# Minibinder substitutions against a Clostridium phage head-tail adaptor

The target is a phage head-tail adaptor from Clostridium.

Target sequence: MFYDTEIEVYDNPTYTIYNYSFYGDFQEYDKVLKIEEFVFNIDHRVFCDYTTLITDKSYFKINGEIYKCIKPKIFDNYMEIMLYKCQGGGN

Starting binder sequence: GEIELAELLGEKLDEYAGKKFASPEKIMRAIQSLLKKYSAEIIKKAIKEVAKEGFATNDAKLFFLEVLDRMKELKNQ

Predicted structure:
């Protein structure tokens, strides 16, 4: 893991409640998730140190794009977070 | 009931998609699945609250994810 990408964390779907920023490992990824009856294509994920500040309600702004955090997976000392790229992106 | 919830969810998803988002049968199956976890009152309230707050983008799938998150919040109150 190589934490070289600056990530801004927001706590709301209009990206107006800034939480904090950190450096994480931002990767291309290829996964299809079915959540209830609907399909979500996941094309990125983040690895980062474990924190309670990131939840499945969090949004990431990375390189001008906005991502919804999906099902953070917690390991001993780090997290894996799938990212749903919001349509329309960040402005 | 189920029919009312499916009509409400389907209407809002179509609004955010700008077109018919999914078949009525798929919307009904989604509502039936959610009713296994949440009361009808919670589901209805979540849909209405998220729709009232609005989004920066027209993204029906994002709307649905936010409704799921809201139901979790309401259940934990």
């Amino acid at each position: 893991m190589f934490y070289d990408t600056e990530i801004e964390v927001y706590d709301n779907p209009t990206y107006t409640i800034y939480n904090y920023s950190f450096y994480g490992d931002f990767q291309e990824y290829d996964k299809v998730l079915k959540i209830e009856e609907f399909v979500f294509n996941i094309d990125h994920r983040v690895f980062c140190d474990y924190t309670t500040l990131i939840t499945d309600k969090s949004y990431f702004k990375i390189n001008g794009e906005i991502y919804k955090c999906i099902k953070p997976k917690i390991f001993d000392n780090y997290m894996e977070i799938m990212l749903y790229k919001c349509q329309g992106g960040g402005n | 009931g189920e029919i009312e919830l499916a009509e409400l969810l389907g209407e809002k998803l179509d609004e955010y998609a700008g077109k018919k988002f999914a078949s009525p049968e798929k919307i009904m199956r989604a509502i039936q699945s959610l009713l296994k976890k949440y009361s009808a009152e919670i589901i209805k309230k979540a849909i209405k609250e998220v729709a009232k707050e609005g989004f920066a983008t027209n993204d029906a799938k994002l709307f649905f994810l936010e409704v799921l998150d809201r139901m979790k919040e309401l259940k934990n109150q």

All structures and binding effects here are predicted computationally, not measured.

## Trial 1: Arg29Asn, Leu34His, Asp59His, Asp69Tyr

The predicted effect of Arg29Asn, Leu34His, Asp59His and Asp69Tyr is strongly unfavorable for binding. The starting design remains the reference, the best design so far.

In helix 2, Asn29 loses the salt bridge to target Glu37, and His34 only grazes target Glu36. In the loop before helix 4, His59 gives up hydrogen bonds to target Tyr84 and the Gln87 backbone. In helix 4, Tyr69 removes a like-charge pairing with target Asp56 but also a salt bridge to target Lys68. These lost polar contacts probably add up.

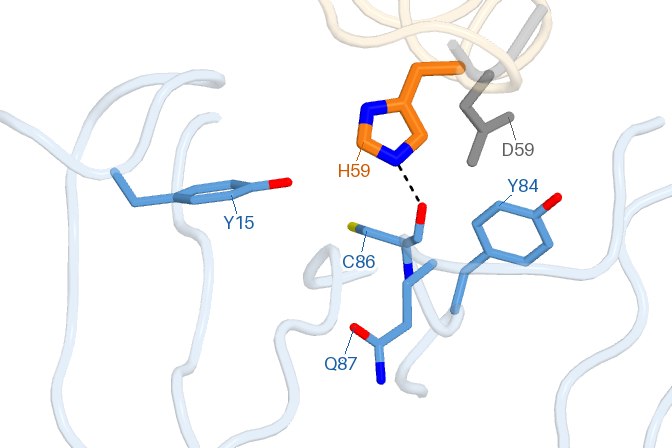
Asp59His near target Tyr15, Tyr84, Cys86 and Gln87, with the old side chain gray, the new one orange and target residues blue. Throughout, dashed lines are the polar contacts of just the one model drawn; some don't hold up in repeat predictions, and the text doesn't count them.

## Trial 2: Phe21Trp, Lys26Glu, Thr57His, Asp59Leu

With Phe21Trp, Lys26Glu, Thr57His and Asp59Leu, predicted binding is weakened relative to the reference.

Trp21 keeps its loop's contact with target Phe38. Glu26, in helix 2, largely withdraws from target Glu37 and Phe38, perhaps repelled by the glutamate. His57 loses the loop contacts with target Gln87 and Gly88, while Leu59 rests against target Cys86 and cannot replace the aspartate's hydrogen bonds. Any of these could contribute.

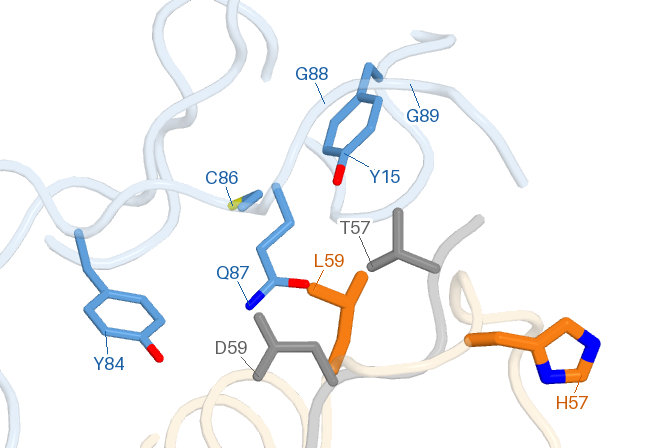
Asp59Leu and Thr57His near target Tyr15, Tyr84 and Cys86 to Gly89.

## Trial 3: Lys61Tyr

Swap in Lys61Tyr and the binder is predicted to bind much like the reference, which is retained.

In helix 4, Lys61 hydrogen-bonds to the target Val39 backbone and lies against target Phe40. Tyrosine drops that bond but packs against both target Phe40 and Tyr84, and binder Thr57 gains a hydrogen bond to target Tyr15. The gains and the loss appear to cancel.

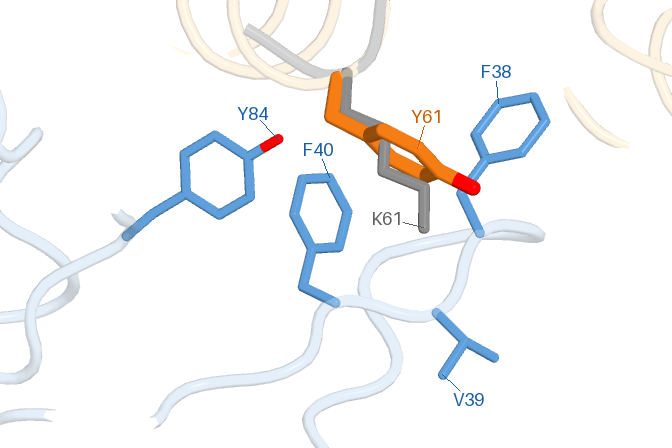
Lys61Tyr with target Phe38, Val39, Phe40 and Tyr84.

## Trial 4: Lys26Arg, Ala30Phe, Leu34Lys, Phe55Tyr

The variant carrying Lys26Arg, Ala30Phe, Leu34Lys and Phe55Tyr is predicted to associate far less readily than the reference.

Arg26 keeps the lysine's contacts, and loop residue Tyr55 reaches target Thr14 as well as Pro13. Where Ala30 fits against target Glu37 and Phe38, the bulky Phe30 meets Glu36 instead. Lys34 forms a salt bridge with target Glu36, but binder Ser33 and Lys37 lose their bonds to it. A disturbed fit along helix 2 is a plausible cause.

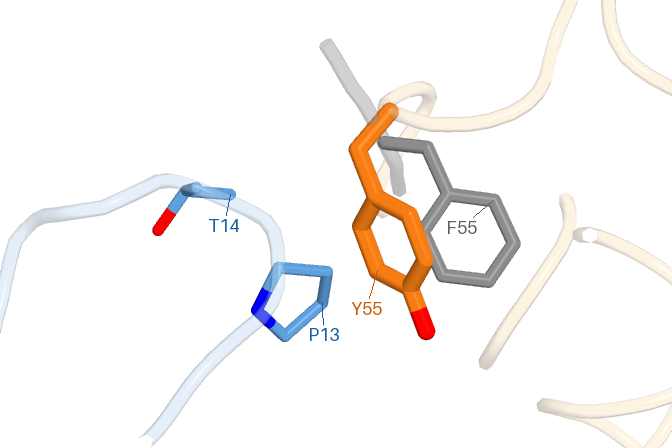
Phe55Tyr beside target Pro13 and Thr14.

## Trial 5: Phe55Ile

The modelled effect of Phe55Ile is favorable for binding, and this variant becomes the reference.

Phe55 packs against target Pro13, whereas isoleucine only brushes Pro13 and Thr14. Next door, binder Ala56 gains a backbone-to-backbone hydrogen bond with target Pro13, and Thr57 trades contact with target Gly88 for Cys86. The smaller side chain may let the loop settle better, despite the loss of a salt bridge between binder Lys72 and target Asp56.

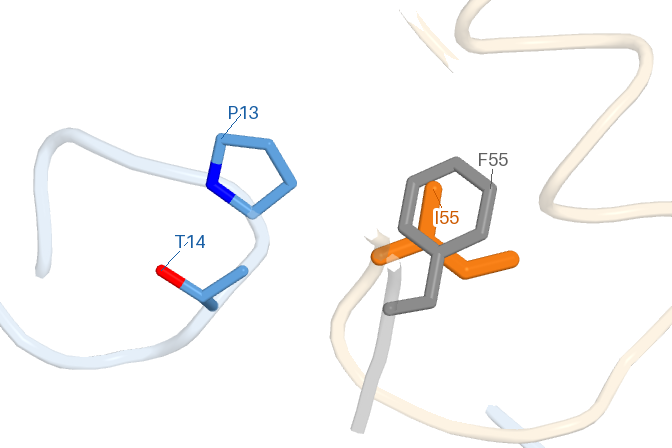
Phe55Ile beside target Pro13 and Thr14.

## Trial 6: Lys26Thr, Glu53Met, Ala56Asn, Glu73Asp

With Lys26Thr, Glu53Met, Ala56Asn and Glu73Asp, predicted binding is improved relative to the reference. All four are carried forward in the new reference.

Thr26 stays against target Phe38, now joined by binder Leu13 and Ile27. Met53, in helix 3, lightly touches target Pro13 and Thr14. Asn56 exchanges the backbone bond to target Pro13 for contact with Gly88, and Asp73 keeps helix 4's salt bridge to target Lys57. Fuller hydrophobic burial of target Phe38 may explain the gain, but no single substitution can be credited.

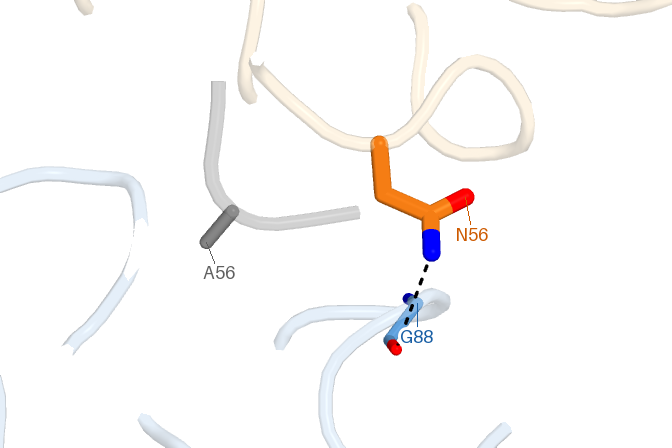
Ala56Asn near target Gly88, with the old binder overlaid on the new pose.

## Trial 7: Phe21Leu

Swap in Phe21Leu and the result is a weaker predicted binder, so it is not kept.

Leucine still contacts target Phe38, and binder Ala22 joins it, but Thr26, Ile27 and Ala30 all lose hold of that ring. The larger aromatic side chain seems to organize the hydrophobic cluster around it.

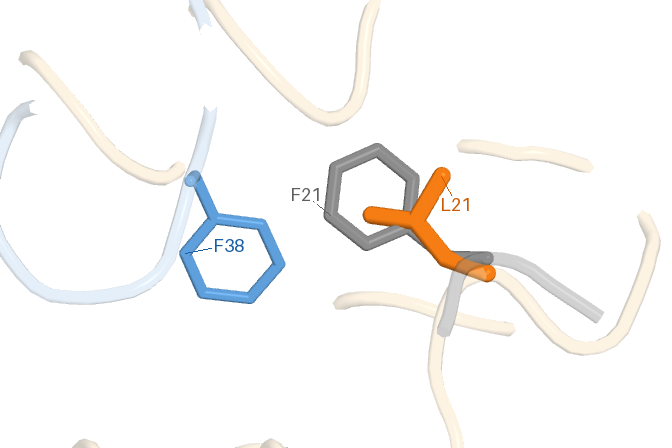
Phe21Leu beside target Phe38.

## Trial 8: Ile27Met, Arg29Lys, Leu34Tyr, Ile55Val

The variant carrying Ile27Met, Arg29Lys, Leu34Tyr and Ile55Val is predicted to associate much less readily than the reference.

Met27 scarcely reaches target Phe38, which also loses binder Thr26 and Ala30. Lys29 preserves the positive charge but not the salt bridge to target Glu37. Tyr34 stays against target Glu36, though binder Ser33 loses its hydrogen bond there. Val55 still contacts target Pro13, so helix 2 is the likelier source of the drop.

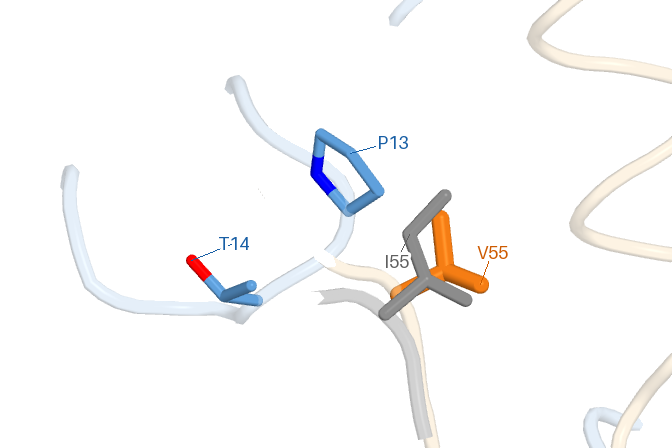
Ile55Val beside target Pro13 and Thr14.

## Trial 9: Phe21Tyr, Arg29Leu, Ala30Gly, Leu62Tyr

The computed effect of Phe21Tyr, Arg29Leu, Ala30Gly and Leu62Tyr is strongly unfavorable for binding.

Tyr21 remains against target Phe38. Leu29 touches target Glu37 without a charge to pair with it, and Gly30 loses contact with target Phe38 and may loosen helix 2. In helix 4, Tyr62 keeps the leucine's contacts with target Tyr59, Lys68 and Cys86, adding Tyr84 and a hydrogen bond to the Pro13 backbone. Any benefit there is apparently outweighed.

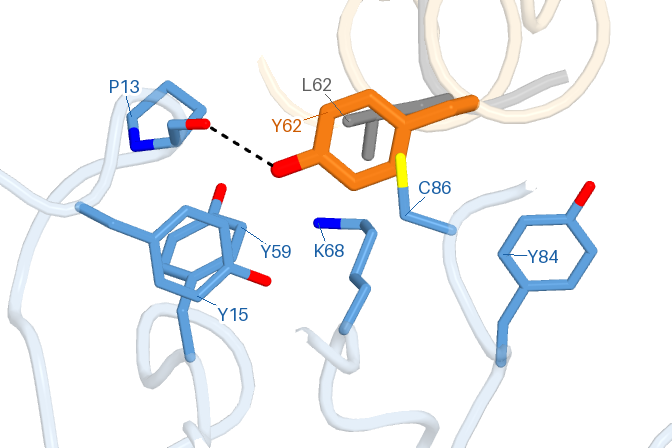
Leu62Tyr among target Pro13, Tyr15, Tyr59, Lys68, Tyr84 and Cys86.

## Trial 10: Met53Tyr

With Met53Tyr, predicted binding is essentially unchanged, and the reference stands.

Methionine only skims target Pro13 and Thr14, while tyrosine packs against Pro13. Aromatic rings often pair well with proline, but this contact seems too peripheral to matter.

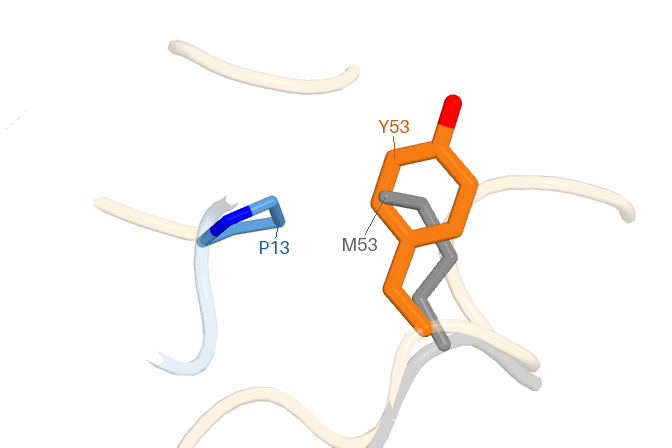
Met53Tyr beside target Pro13.

## Trial 11: Asn56Asp

Swap in Asn56Asp and the binder is expected to bind about as well as the reference, which stays in place.

Aspartate loses the asparagine's contact with target Gly88 and finds no lasting partner. That contact therefore appears to contribute little.

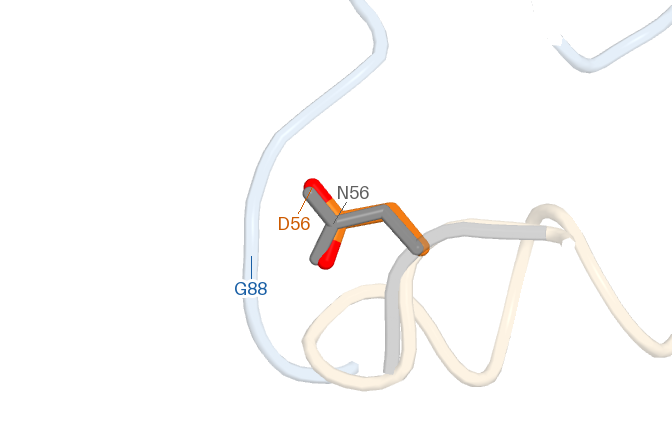
Asn56Asp near target Gly88.

## Trial 12: Arg29Leu, Leu34Phe, Leu65Lys, Glu66Gly

The variant carrying Arg29Leu, Leu34Phe, Leu65Lys and Glu66Gly is predicted to associate far less readily than the reference.

No reliable bound structure emerges, so only the old contacts can be read. In helix 4, Leu65 sits among target Phe40, Lys68, Ile70 and Tyr84, a largely hydrophobic site likely to resist a charge. Glu66 hydrogen-bonds to target Tyr59 and forms a salt bridge with Lys68, neither possible for a glycine side chain. Arg29's salt bridge is removed too, and Phe34 adds bulk where leucine meets target Glu36.

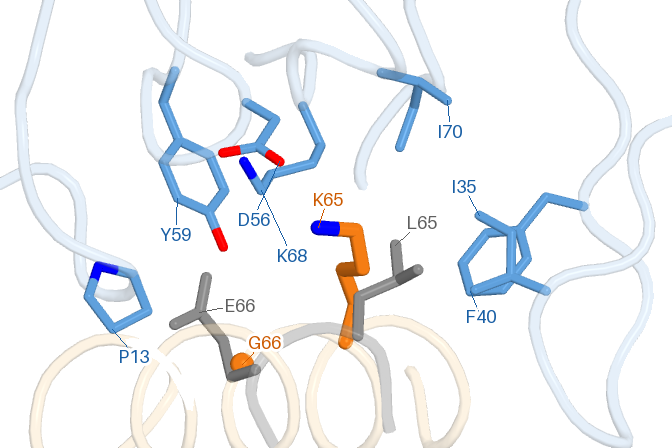
Leu65Lys and Glu66Gly with target Pro13, Phe40, Tyr59, Lys68 and Ile70.

## Trial 13: Asp69Ser

The predicted effect of Asp69Ser is neutral for binding, and it is not adopted.

Asp69 forms a salt bridge with target Lys68 but lies close to the like-charged target Asp56. Serine has neither interaction and only grazes target Lys57. Attraction and repulsion probably disappear in similar measure.

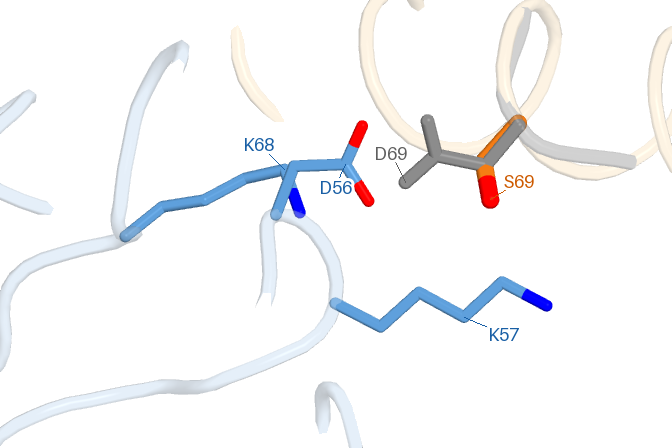
Asp69Ser near target Asp56, Lys57 and Lys68.

## Trial 14: Lys12Tyr, Ile55Leu, Thr57Lys, Lys72Glu

With Lys12Tyr, Ile55Leu, Thr57Lys and Lys72Glu, modelled binding is about level with the reference, which is retained.

Binder positions 12 (helix 1), 57 and 72 make no lasting target contact before or after, which likely explains their tolerance. Leu55 preserves the isoleucine's aliphatic contact with target Pro13.

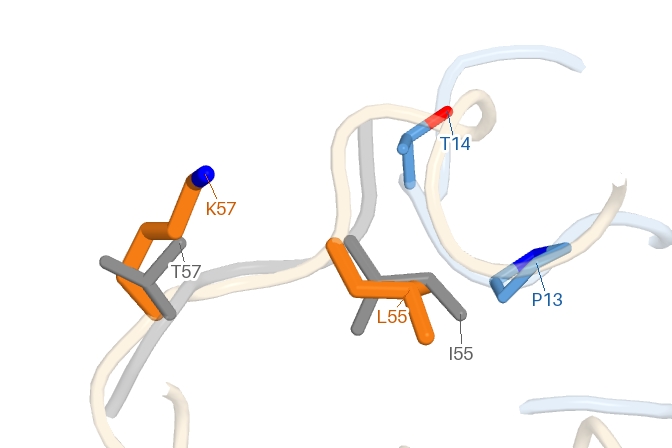
Ile55Leu and Thr57Lys with target Pro13 and Thr14.

## Trial 15: Phe21Asp

Swap in Phe21Asp and the binder ends up weaker than the reference in the prediction.

The short, charged aspartate loses contact with target Phe38, as does binder Ile27. Together with Phe21Leu, this suggests that the site prefers a large hydrophobic ring.

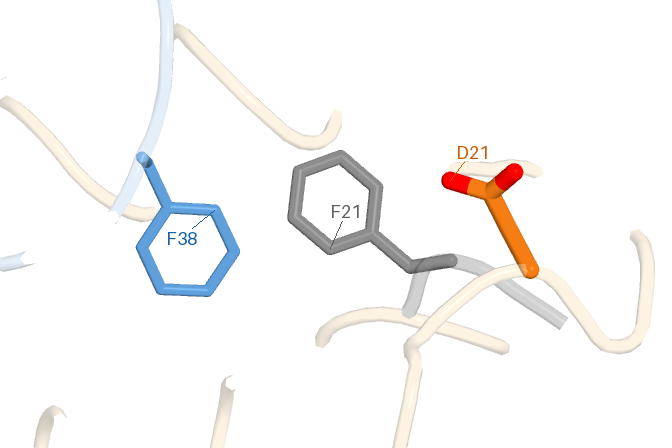
Phe21Asp near target Phe38.

## Trial 16: Arg29His, Leu34Tyr, Asn56Pro, Glu66Gln

The variant carrying Arg29His, Leu34Tyr, Asn56Pro and Glu66Gln is predicted to associate much less readily than the reference.

His29 offers target Glu37 a hydrogen bond in place of a salt bridge. Gln66 keeps the bond to target Tyr59 but loses the charge pairing with Lys68. Pro56 and Tyr34 retain their contacts, yet binder Ser33 releases target Glu36, and Ile27 and Ala30 release target Phe38. The lost salt bridges and looser helix 2 probably both contribute.

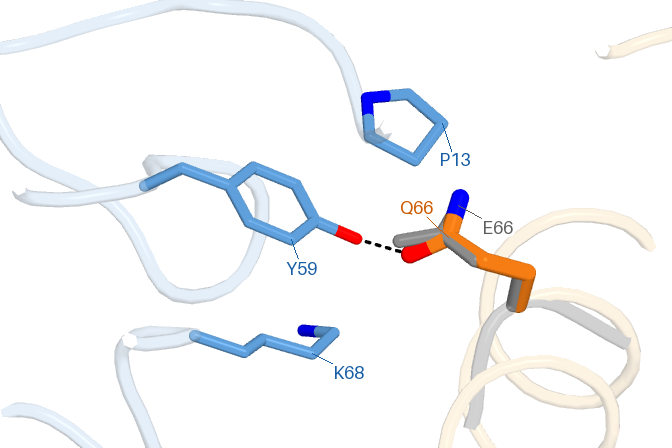
Glu66Gln with target Pro13, Tyr59 and Lys68.

## Trial 17: Thr26Lys, Met53Glu, Asn56Glu, Asp73Glu

The computed effect of Thr26Lys, Met53Glu, Asn56Glu and Asp73Glu is unfavorable for binding.

Three of these restore starting residues. Lys26 touches target Glu37 and Phe38, Glu53 has no lasting partner, and Glu73 loses the salt bridge to target Lys57. Glu56 gains a backbone bond to target Pro13 and contact with Tyr15. Binder Leu13 leaves target Phe38 and Lys61 leaves target Tyr84, undoing gains from trial 6, which may account for the decline.

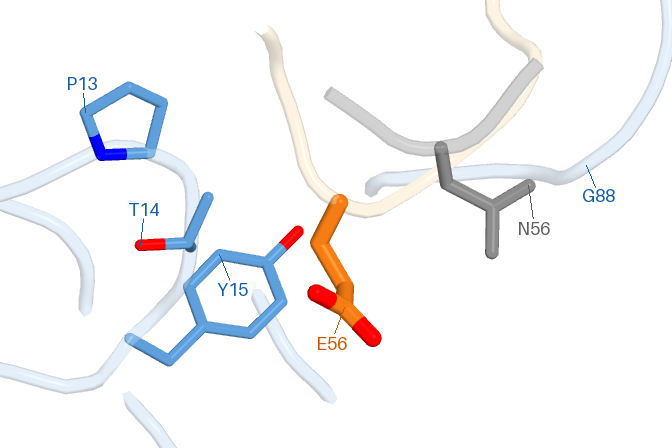
Asn56Glu with target Pro13, Thr14, Tyr15 and Gly88.

## Trial 18: Ile55Arg

With Ile55Arg, predicted binding is weakened relative to the reference.

Arginine keeps contact with target Pro13, hydrogen-bonds to its backbone and reaches Thr14. However, binder Glu66 loses its salt bridge to target Lys68. The long, charged side chain may disturb that nearby pairing, so extra local contacts bring no net gain.

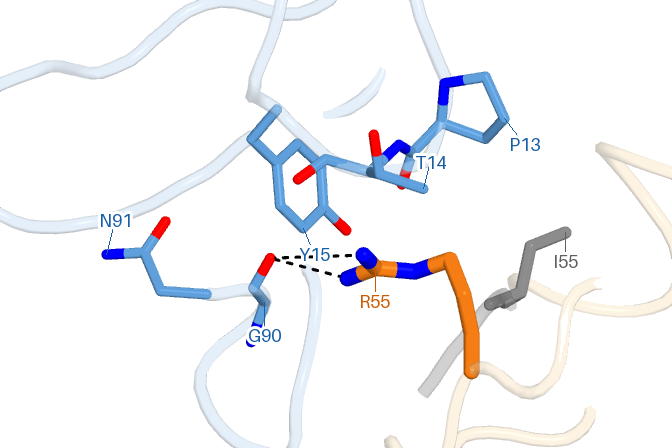
Ile55Arg with target Pro13, Thr14, Tyr15, Gly90 and Asn91.

## Trial 19: Leu34Val

Swap in Leu34Val and the binder is predicted to bind much like the reference, which is retained.

Valine packs against target Glu36 as leucine does, and the surrounding contacts hold. A smaller aliphatic side chain seems sufficient here.

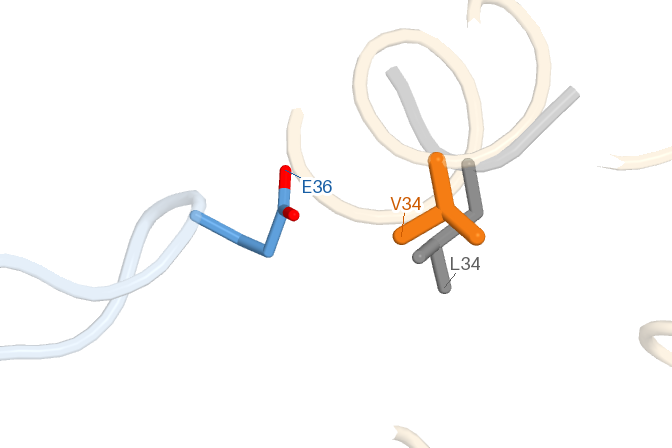
Leu34Val beside target Glu36.

## Final design

The best design is the trial 6 variant, which carries Lys26Thr, Glu53Met, Phe55Ile, Ala56Asn and Glu73Asp. It is predicted to bind better than the starting design, with a confidently modelled interface.

Final binder sequence: GEIELAELLGEKLDEYAGKKFASPETIMRAIQSLLKKYSAEIIKKAIKEVAKMGINTNDAKLFFLEVLDRMKDLKNQ

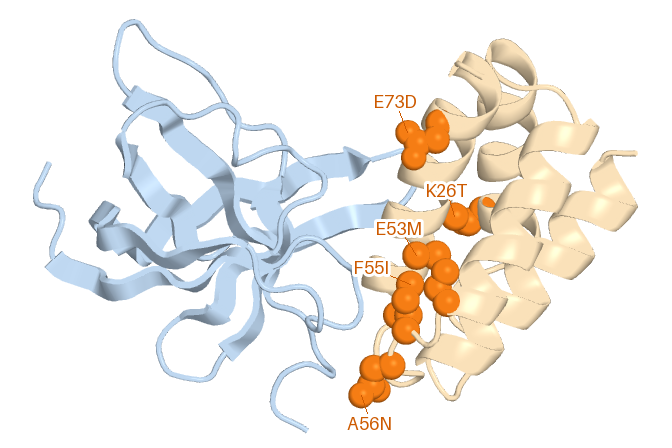
The final complex, with the target pale blue, the binder pale orange and side chains that differ from the start as orange spheres.

## What the target wants from a binder

The predictions favor a hydrophobic cluster around target Phe38, built from binder Phe21 with Leu13, Thr26, Ile27, Ala30 and Phe64. Leucine and aspartate at position 21 each weaken predicted binding.

Beside this cluster, the models favor keeping Arg29 for target Glu37, and Ser33 and Lys37 for target Glu36, with alanine at position 30 and leucine or valine at 34. Every variant that replaces Arg29 or Ala30, or puts a ring or charge at 34, fares much worse, though always alongside other substitutions.

In and just before helix 4, the favored design has Leu62 and Leu65 against the target surface formed by Phe40, Tyr59, Lys68, Ile70, Tyr84 and Cys86. Binder Asp59 hydrogen-bonds to target Tyr84 and Gln87, while Glu66 and Asp73 pair with target Lys68 and Lys57. The evidence for these residues also comes from combined substitutions, but it argues against a charge at 65 or losing the acids at 59 and 66.

Next to target Pro13, the predictions favor a medium aliphatic side chain at binder position 55: isoleucine outperforms phenylalanine and arginine, and leucine appears tolerated. Binder positions 12, 53, 56, 57, 61, 69 and 72 each accept at least one alternative with little predicted change. Above all, the predictions favor avoiding new contacts that come at the cost of the packing around target Phe38 or the bonds to target Glu36 and Glu37.